# Reading a minibinder's interface with a thioesterase-like protein

The binder covers a patch of helix, strand and loop on a fluoroacetyl-CoA-specific thioesterase-like domain-containing protein. On this surface, nonpolar side chains lie alongside glutamates and arginines.

Target sequence: MENKIFTLHKTVTEADTAACVGSGSLPVLATPVLIAWMEAAACSCCGELLEEGTTSVGTEMNMRHTAASPVGMKVTVTAELTAVEGRMLSFRVMAEDAAGPIGEGTHTRAIVRSERFMEKTNAKLSQ

Starting minibinder, 88 residues: GFGRGLAALRGSGASPQAVLLTLIFYNNLKMIAEDYREALAKAGDPEALRRAYEARMERLRERFPRKVPEEIFEAMRQDFRDELAELQ

Folding the sequences together gives this model.
Amino acid sequence: MENKIFTLHKTVTEADTAACVGSGSLPVLATPVLIAWMEAAACSCCGELLEEGTTSVGTEMNMRHTAASPVGMKVTVTAELTAVEGRMLSFRVMAEDAAGPIGEGTHTRAIVRSERFMEKTNAKLSQ
Amino acid sequence: GFGRGLAALRGSGASPQAVLLTLIFYNNLKMIAEDYREALAKAGDPEALRRAYEARMERLRERFPRKVPEEIFEAMRQDFRDELAELQ
């Protein structure tokens, strides 16, 4: 049986750049945007296997963004399920463009009941 | 509660990926059983609720690969049914 993975394909747009999102001054793929793509890939990786009314929420991202990608570059982002511990899911996350690797790291997510999670989160507004 | 399924998993020689998928299934079953326990506390009809929550488990099973380890999934499904019966 092959590993449980999900692959996301993106093309860098102006909106995805550090200059645009405010995380830097240059028109290259922003690190927080790459992190968001890695999280999205991990979220999708196990989404179809979760019970109705549940989802996963990110709890930790530890990654390195090791090469820049310009507007128009195609980026492939892959998340691989590496561990399950109760309601905790662990992933290896990876990204590359046509010139090679651009980022890698680890990511964890917790399985939650969507409605209860939102109720608890929103309750913070009224204490 | 889930002793048969977990013991079958430990004895199976299943691939690392099969183990991970099975643990997701196991966690889902525990969450469904928790929901059943809460529904019983609200004065529901135990037999009607049990049938409804077993149907939820069966729908969940359909989303998982049917390849290996089928015996482990079947043992966990049996553990789930026993858990619901014991909560009555």
């Amino acid at each position: 049986m092959e590993n449980k993975i999900f692959t996301l394909h993106k093309t860098v747009t102006e909106a995805d750049t550090a200059a645009c999102v405010g995380s830097g001054s240059l028109p290259v793929l922003a690190t927080p945007v790459l992190i968001a793509w890695m999280e999205a890939a991990a979220c999708s990786c196990c989404g179809e296997l979760l019970e109705e009314g549940t989802t996963s929420v990110g709890t930790e991202m530890n990654m390195r963004h090791t090469a820049a990608s310009p507007v128009g570059m195609k980026v492939t982002v892959t998340a691989e399920l590496t561990a399950v511990e109760g309601r905790m899911l662990s992933f290896r996350v990876m990204a590359e463009d046509a010139a090679g690797p651009i980022g890698e790291g680890t990511h964890t997510r917790a399985i939650v009941r969507s409605e209860r999670f939102m109720e608890k989160t929103n309750a913070k507004l009224s204490q | 509660g889930f002793g048969r399924g977990l013991a079958a998993l430990r004895g199976s020689g299943a691939s690392p990926q099969a183990v991970l998928l099975t643990l997701i299934f196991y966690n889902n079953l525990k969450m469904i059983a928790e929901d059943y326990r809460e529904a019983l506390a609200k004065a529901g009809d135990p037999e009607a609720l049990r049938r409804a929550y077993e149907a939820r488990m069966e729908r969940l099973r359909e989303r998982f690969p049917r390849k290996v380890p089928e015996e482990i999934f079947e043992a966990m499904r049996q553990d789930f049914r026993d858990e619901l019966a014991e909560l009555q």

All structures and binding changes here are computed, not measured in the lab. Each design applies substitutions to the current lead, the best binder so far, and is compared with it.

## Design 1: E38W+R63H

Problem: Comment on whether E38W+R63H favours or disfavours binding.

Solution: It strongly disfavours predicted binding. On binder helix 2, Glu38 forms a salt bridge with target Arg116, whereas tryptophan finds no lasting partner. On helix 3, His63 keeps Arg63's hydrogen bond to the target's Glu48 backbone, but loses the bond to Leu50's backbone and the salt bridge with Glu51. Either substitution could be responsible.

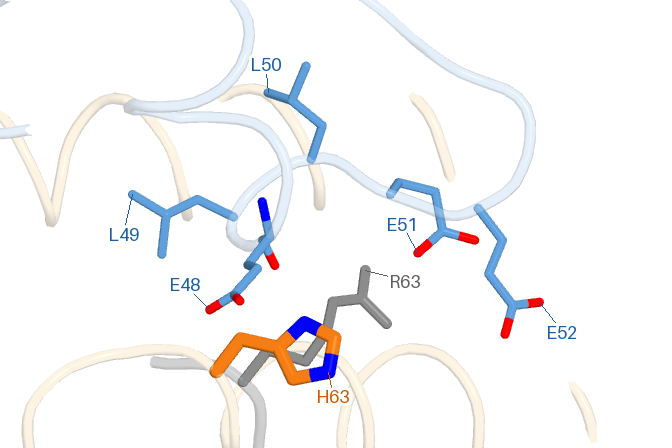
R63H beside target residues Glu48 to Glu52, with the old side chain gray, the new one orange and the target blue. These views use one predicted model apiece and draw its polar contacts as dashes; only those that persist from model to model count as bonds in the text.

## Design 2: E34Y+R63Y

Problem: The budget covers only variants that improve binding. Does E34Y+R63Y qualify?

Solution: It doesn't; predicted binding falls sharply. The tyrosines remove the charges that pair binder Glu34 with target Arg87 and Arg113, and binder Arg63 with target Glu51. That may explain the fall, but the complex is too uncertain to show new contacts.

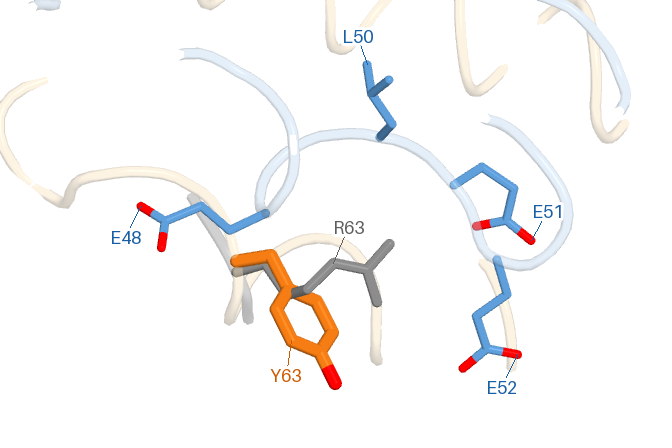
R63Y laid onto the earlier design's pose, near target Glu48, Leu50 and Glu51.

## Design 3: I32R+R63I

Problem: Does I32R+R63I strengthen the binder's hold?

Solution: No, modelled binding gets much weaker. In the current lead, Ile32 rests against target Glu51. An arginine there might pair with that glutamate, but no reliable pose emerges to show it. Binder Ile63, meanwhile, cannot supply arginine's side-chain hydrogen bonds.

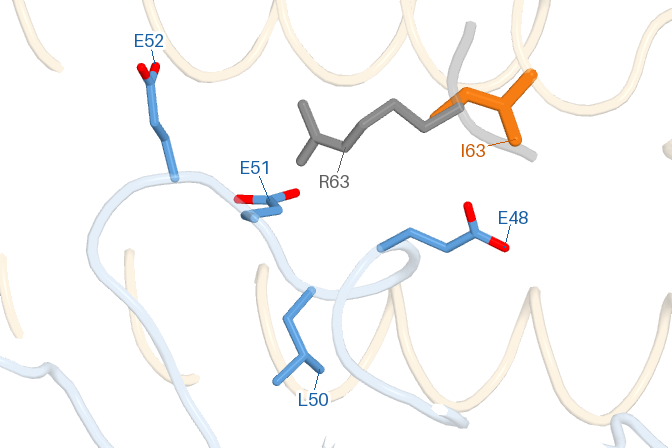
R63I with target Glu48, Leu50, Glu51 and Glu52.

## Design 4: A18L+E34Q

Problem: Does A18L+E34Q favour or disfavour binding?

Solution: It disfavours predicted binding. On binder helix 2, Leu18 meets target Met1 more fully than alanine does, while neighbouring Gln17 loses that contact. Neutral Gln34 only grazes target Arg113, suggesting that glutamate's shape without its charge cannot replace the salt bridges.

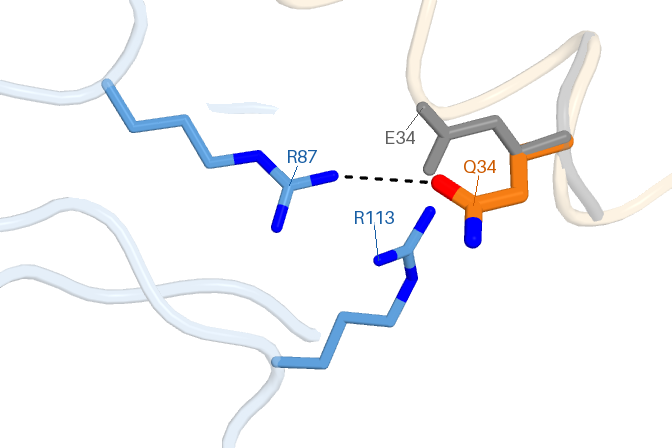
E34Q with target Arg87 and Arg113.

## Design 5: E38D+R63V

Problem: If only improved binders earn a place, does E38D+R63V qualify?

Solution: It doesn't; expected binding drops steeply. Binder Asp38 keeps its charge with less reach toward target Arg116, while Val63 lacks the group that bonds to the target backbone. The latter is the harsher chemical change, though no dependable pose confirms the cause.

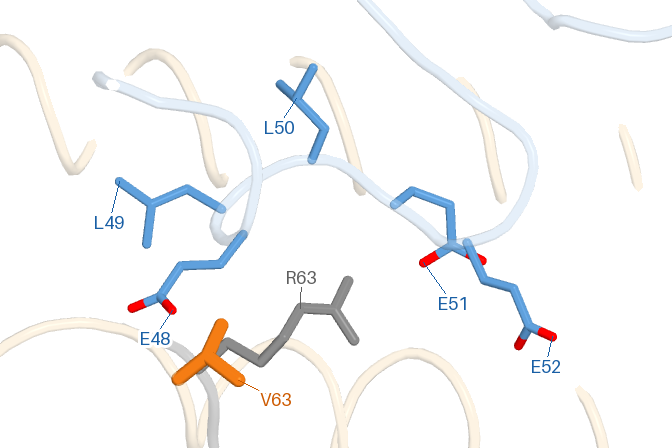
R63V with target residues Glu48 to Glu52.

## Design 6: E34I+E38F

Problem: Does E34I+E38F tighten the binder's grip?

Solution: No, predicted binding weakens. The two binder glutamates bridge to target Arg87, Arg113 and Arg116, and neither nonpolar replacement keeps a stable contact. Binder Arg56 also ends up near the like-charged target Arg113. This basic patch appears to prefer acidic partners.

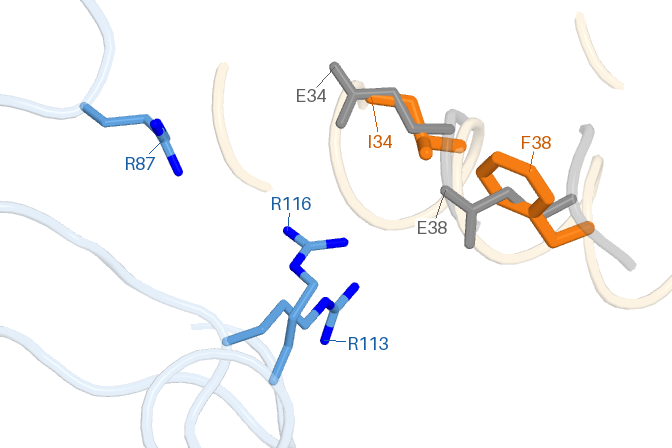
E34I+E38F with target Arg87, Arg113 and Arg116.

## Design 7: I24M+R56Y

Problem: Comment on how I24M+R56Y affects binding.

Solution: It heavily disfavours modelled binding. Binder Ile24, on helix 2, nestles among target Leu49, Val84 and Leu89, while binder Arg56, on helix 3, pairs with target Glu51. Flexible methionine may fit less snugly, and tyrosine has no positive charge, but their placement is unresolved.

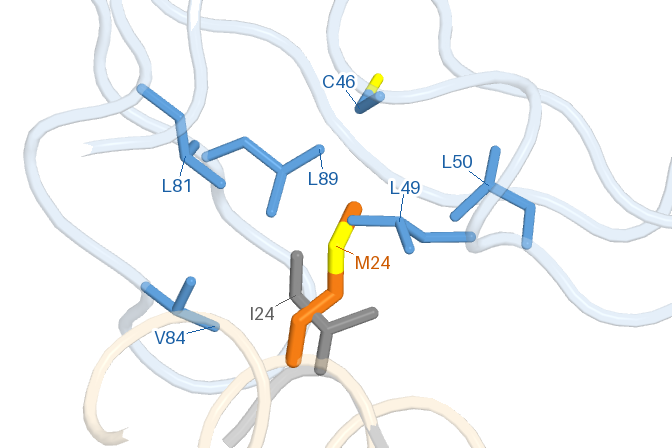
I24M with target residues including Leu49, Val84 and Leu89.

## Design 8: L20I+L21D

Problem: Does L20I+L21D merit a budget reserved for better binders?

Solution: It doesn't; predicted binding plunges. On binder helix 2, Leu20 lies along the target strand from Leu81 to Val84, and Leu21 touches target Lys4. Branching nearer the backbone and adding a charge could each disturb this packing, although the model cannot place the variant with confidence.

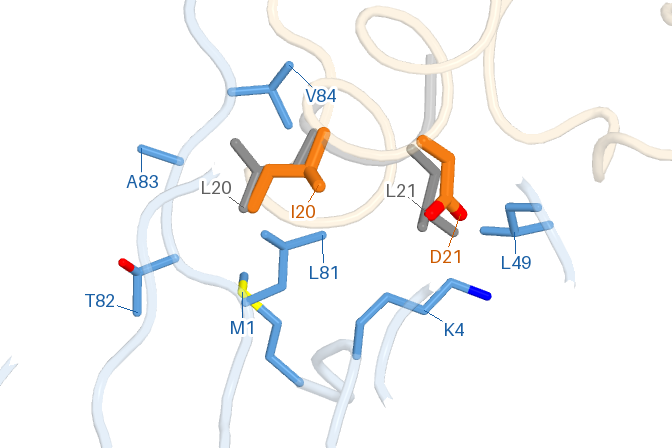
L20I+L21D with target residues including Lys4 and Leu81 to Val84.

## Design 9: R56S+F64N

Problem: Does R56S+F64N strengthen binding?

Solution: No, computed binding is far weaker. Serine cannot reproduce binder Arg56's salt bridge with target Glu51. In a binder loop, polar asparagine replaces the Phe64 ring that covers target Leu49. Both losses are plausible causes, with no trustworthy pose to check them against.

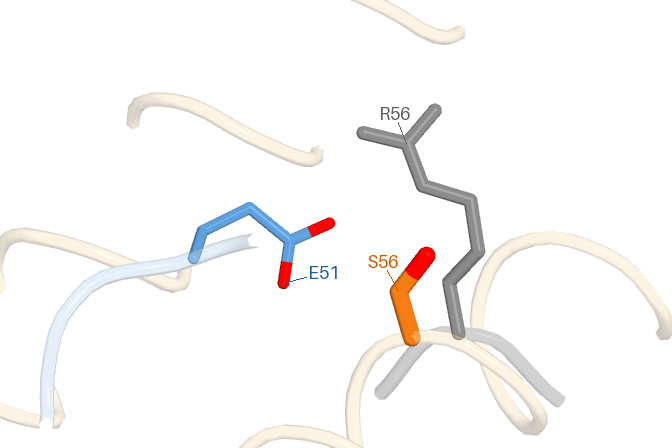
R56S laid onto the earlier design's pose, near target Glu51.

## Design 10: L20S+R56K

Problem: Is L20S+R56K favourable or unfavourable for binding?

Solution: It is predicted to be unfavourable. Binder Ser20 scarcely reaches the strand that leucine covers. Binder Lys56 stays positive but only brushes target Glu51, and binder Arg59 loses its salt bridge with target Glu52. Reach may matter at both substituted positions.

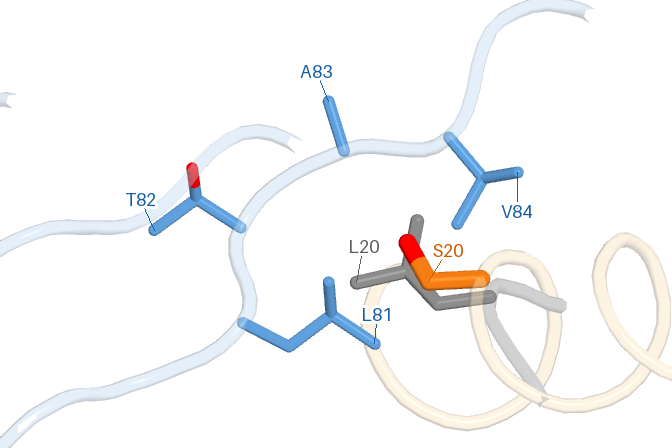
L20S with target Leu81, Thr82, Ala83 and Val84.

## Design 11: Q17Y+M31W

Problem: Only gains in binding are affordable. Does Q17Y+M31W qualify?

Solution: It doesn't; predicted binding goes down. On binder helix 2, Tyr17 touches target Glu2, Asn3 and Lys4 instead of Met1 and Asn3. Binder Trp31 adds target Thr54 and Val112 to methionine's partners, Arg87, Ile111 and Arg113. However, its backbone hydrogen bond to Arg113 disappears, as do some polar links from binder Glu34, Arg59 and Arg63. The extra bulk seems to cost more than it contributes.

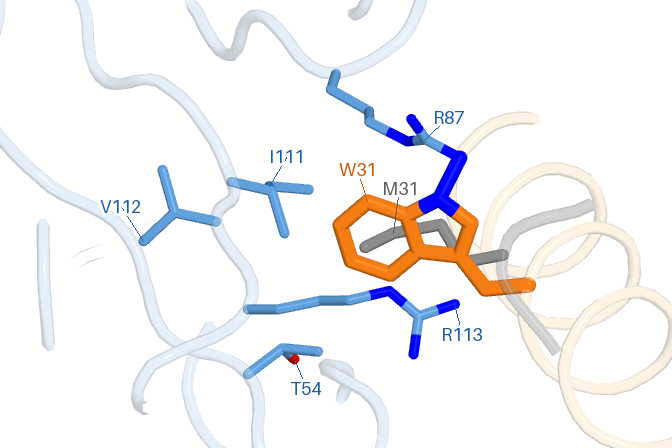
M31W with target Thr54, Arg87 and Ile111 to Arg113.

## Design 12: N27A+N28I

Problem: Does N27A+N28I strengthen the binder's hold?

Solution: Yes, predicted binding strengthens, and this design becomes the current lead. On binder helix 2, Ala27 gives up most of asparagine's contact with target Gly86 and Arg87. Binder Asn28 hydrogen-bonds to the target backbone at Leu49 and Glu51, whereas Ile28 presses against target Leu50. Binder Leu60 and Arg63 also gain packing. Burying nonpolar surface may outweigh hydrogen bonds that water can also provide, though neither substitution is tested alone.

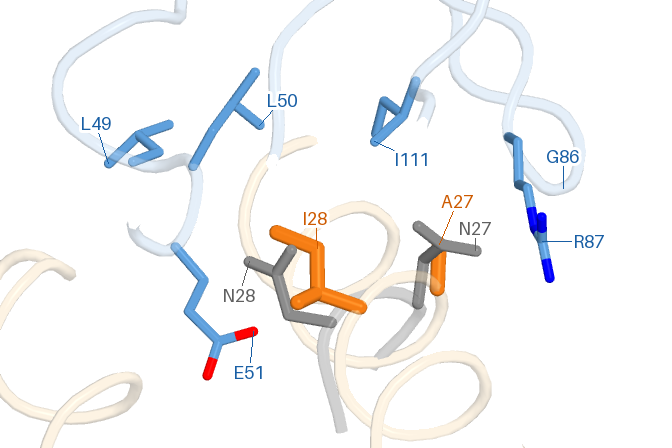
N27A+N28I with target residues including Leu50, Gly86 and Arg87.

## Design 13: L20V+F64V

Problem: Comment on whether L20V+F64V favours binding.

Solution: It strongly disfavours expected binding. Both positions stay nonpolar, but valine may be too short to match binder Leu20 on the target strand or binder Phe64 on target Leu49. The new contacts remain unknown because the pose is uncertain.

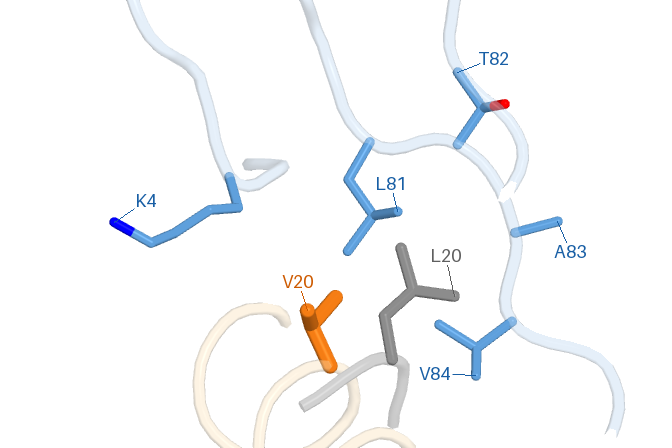
L20V with target Lys4 and Leu81 to Val84.

## Design 14: I28L+K67I

Problem: With funds only for improved binding, does I28L+K67I qualify?

Solution: It qualifies; predicted binding goes up, and this design, still carrying N27A, becomes the current lead. Binder Leu28 keeps target Leu50 and also reaches Ile111, perhaps because leucine branches farther from the backbone. Binder Ile24 gains contact with target Cys46, and binder Arg56 adds packing against target Glu51. Binder loop position 67 has no lasting target contact before or after, so the contacts point to Leu28 without isolating its effect.

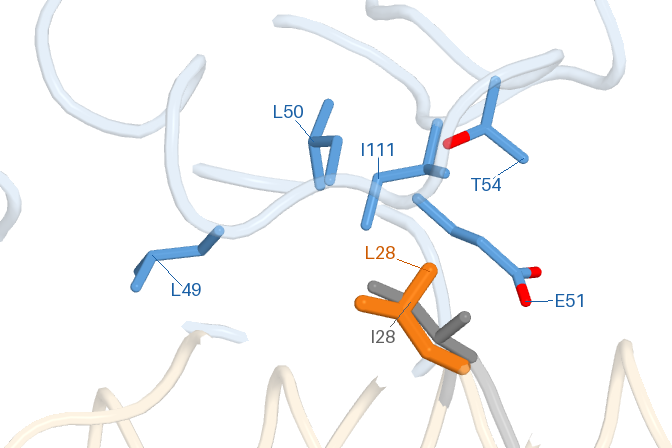
I28L with target residues including Leu50 and Ile111.

## Design 15: L20M+I24L

Problem: Does L20M+I24L make the binder hold more firmly?

Solution: No, modelled binding gets weaker. Binder Met20 covers the same strand residues as leucine. Binder Leu24 keeps target Val84 but trades Cys46 and Leu89 for Leu49. Since leucine and isoleucine are isomers, this shift suggests that shape matters here as well as size.

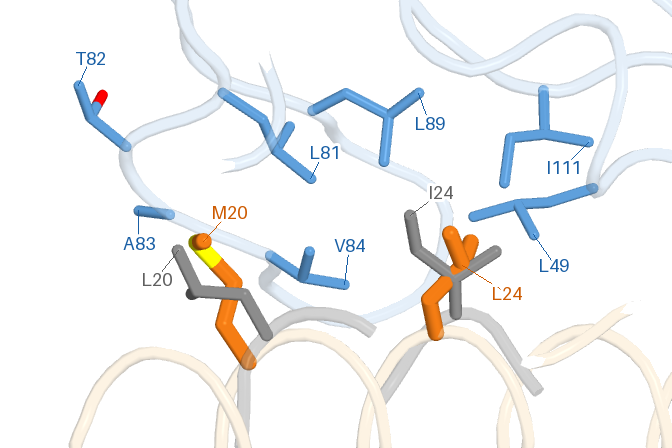
L20M+I24L with target residues including Leu49, Val84 and Leu89.

## Design 16: I24A+F64M

Problem: Does I24A+F64M favour or disfavour binding?

Solution: It greatly disfavours predicted binding. Binder Ala24 probably leaves a gap among target Cys46, Val84 and Leu89, while binder Met64 lacks the flat ring that meets target Leu49. Without a credible pose, both explanations are tentative.

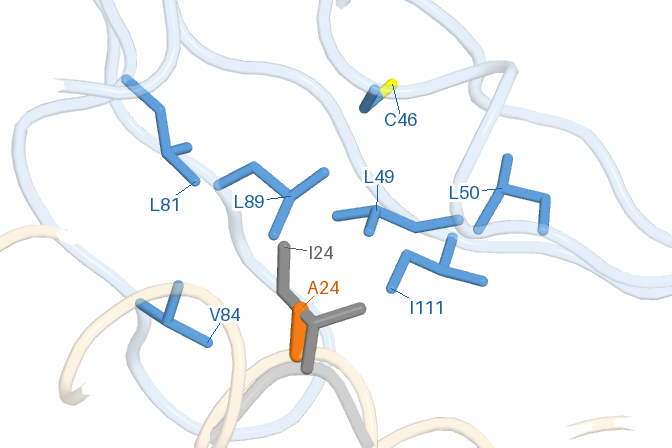
I24A with target residues including Cys46, Val84 and Leu89.

## Design 17: L20Q+R63I

Problem: Does L20Q+R63I make a shortlist limited to improvements?

Solution: It doesn't; computed binding falls a long way. Binder Gln20 hydrogen-bonds to target Asn3 and the backbones of Lys4 and Leu81, but abandons Thr82 to Val84. Binder Ile63 touches target Leu49 and loses arginine's bonds to the backbones of Glu48 and Leu50. The new contacts apparently fail to repay those lost.

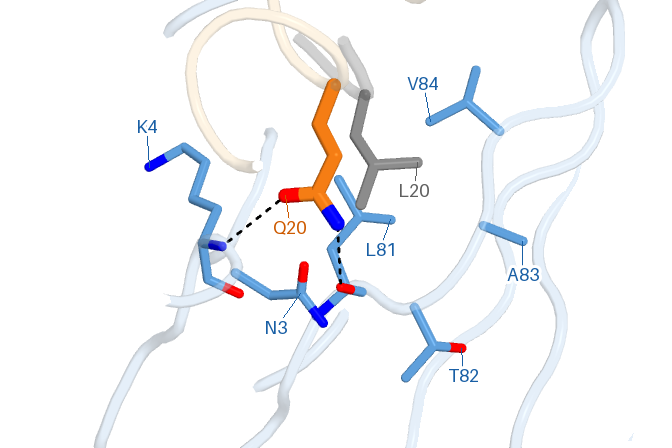
L20Q with target Asn3, Lys4 and Leu81 to Val84.

## Design 18: M31Q+E34Q

Problem: Does M31Q+E34Q strengthen the binder's grip?

Solution: No, predicted binding is much weaker. Binder Gln31 gains a hydrogen bond to target Thr54 but loses methionine's packing with target Arg87 and Ile111. Binder Gln34 holds neither of glutamate's arginine partners. Losing packing and charge pairing together probably compounds the damage.

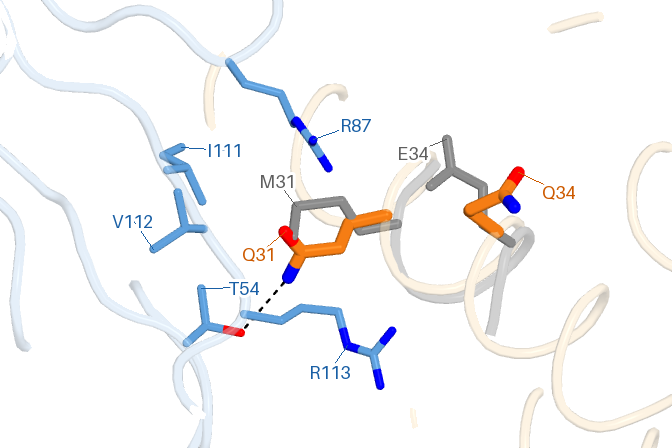
M31Q+E34Q with target Thr54, Arg87 and Ile111 to Arg113.

## Design 19: L21H+E38D

Problem: Comment on whether L21H+E38D favours or disfavours binding.

Solution: It disfavours predicted binding. In the current lead, Leu21 only skims target Leu49 and Leu81, whereas histidine sits against target Lys4 and Leu49. Binder Asp38 retains the salt bridge with target Arg116. These contacts do not explain the decline.

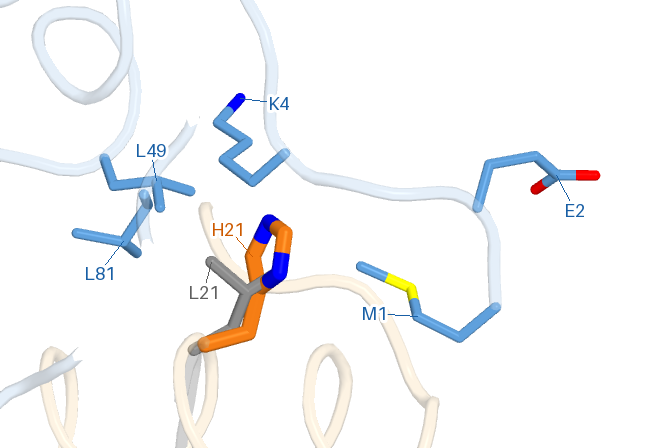
L21H with target residues including Lys4, Leu49 and Leu81.

## The final design: N27A+N28L+K67I

Design 14 is the best overall, with far better predicted binding than the start and a confidently modelled interface.

Final sequence: GFGRGLAALRGSGASPQAVLLTLIFYALLKMIAEDYREALAKAGDPEALRRAYEARMERLRERFPRIVPEEIFEAMRQDFRDELAELQ

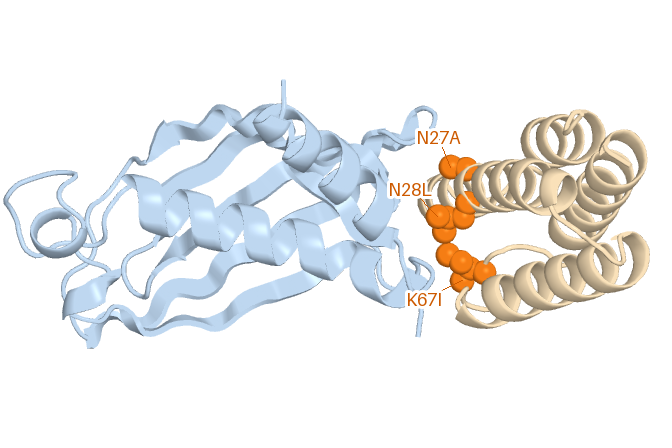
The whole final complex, with the target pale blue, the binder pale orange and the side chains of N27A+N28L+K67I as orange spheres.

## What this target wants from a binder

The predictions favour a closely fitted nonpolar face on binder helix 2. Leu20 covers the target strand from Leu81 to Val84, Ile24 fits among target Cys46, Val84 and Leu89, and Leu28 spans target Leu50 and Ile111. Binder Met31 extends this face toward the target's arginines, and in a binder loop Phe64 covers target Leu49.

Around this core, the predictions favour complementary charges. Binder Glu34, Asp35 and Glu38 face the patch formed by target Arg87, Arg113 and Arg116. On binder helix 3, Arg56 pairs with target Glu51, and Arg63 bonds to the target backbone at Glu48 and Leu50. Every design replacing Arg63 is predicted to bind far worse.

Because substitutions come in pairs, advice on single positions is an inference. The predictions argue against shrinking or reshaping binder Leu20, Ile24 and Phe64, making Met31 bulky or polar, and neutralising the charged rim. They also caution against adding contacts for their own sake, since a new contact can come at the expense of a better one.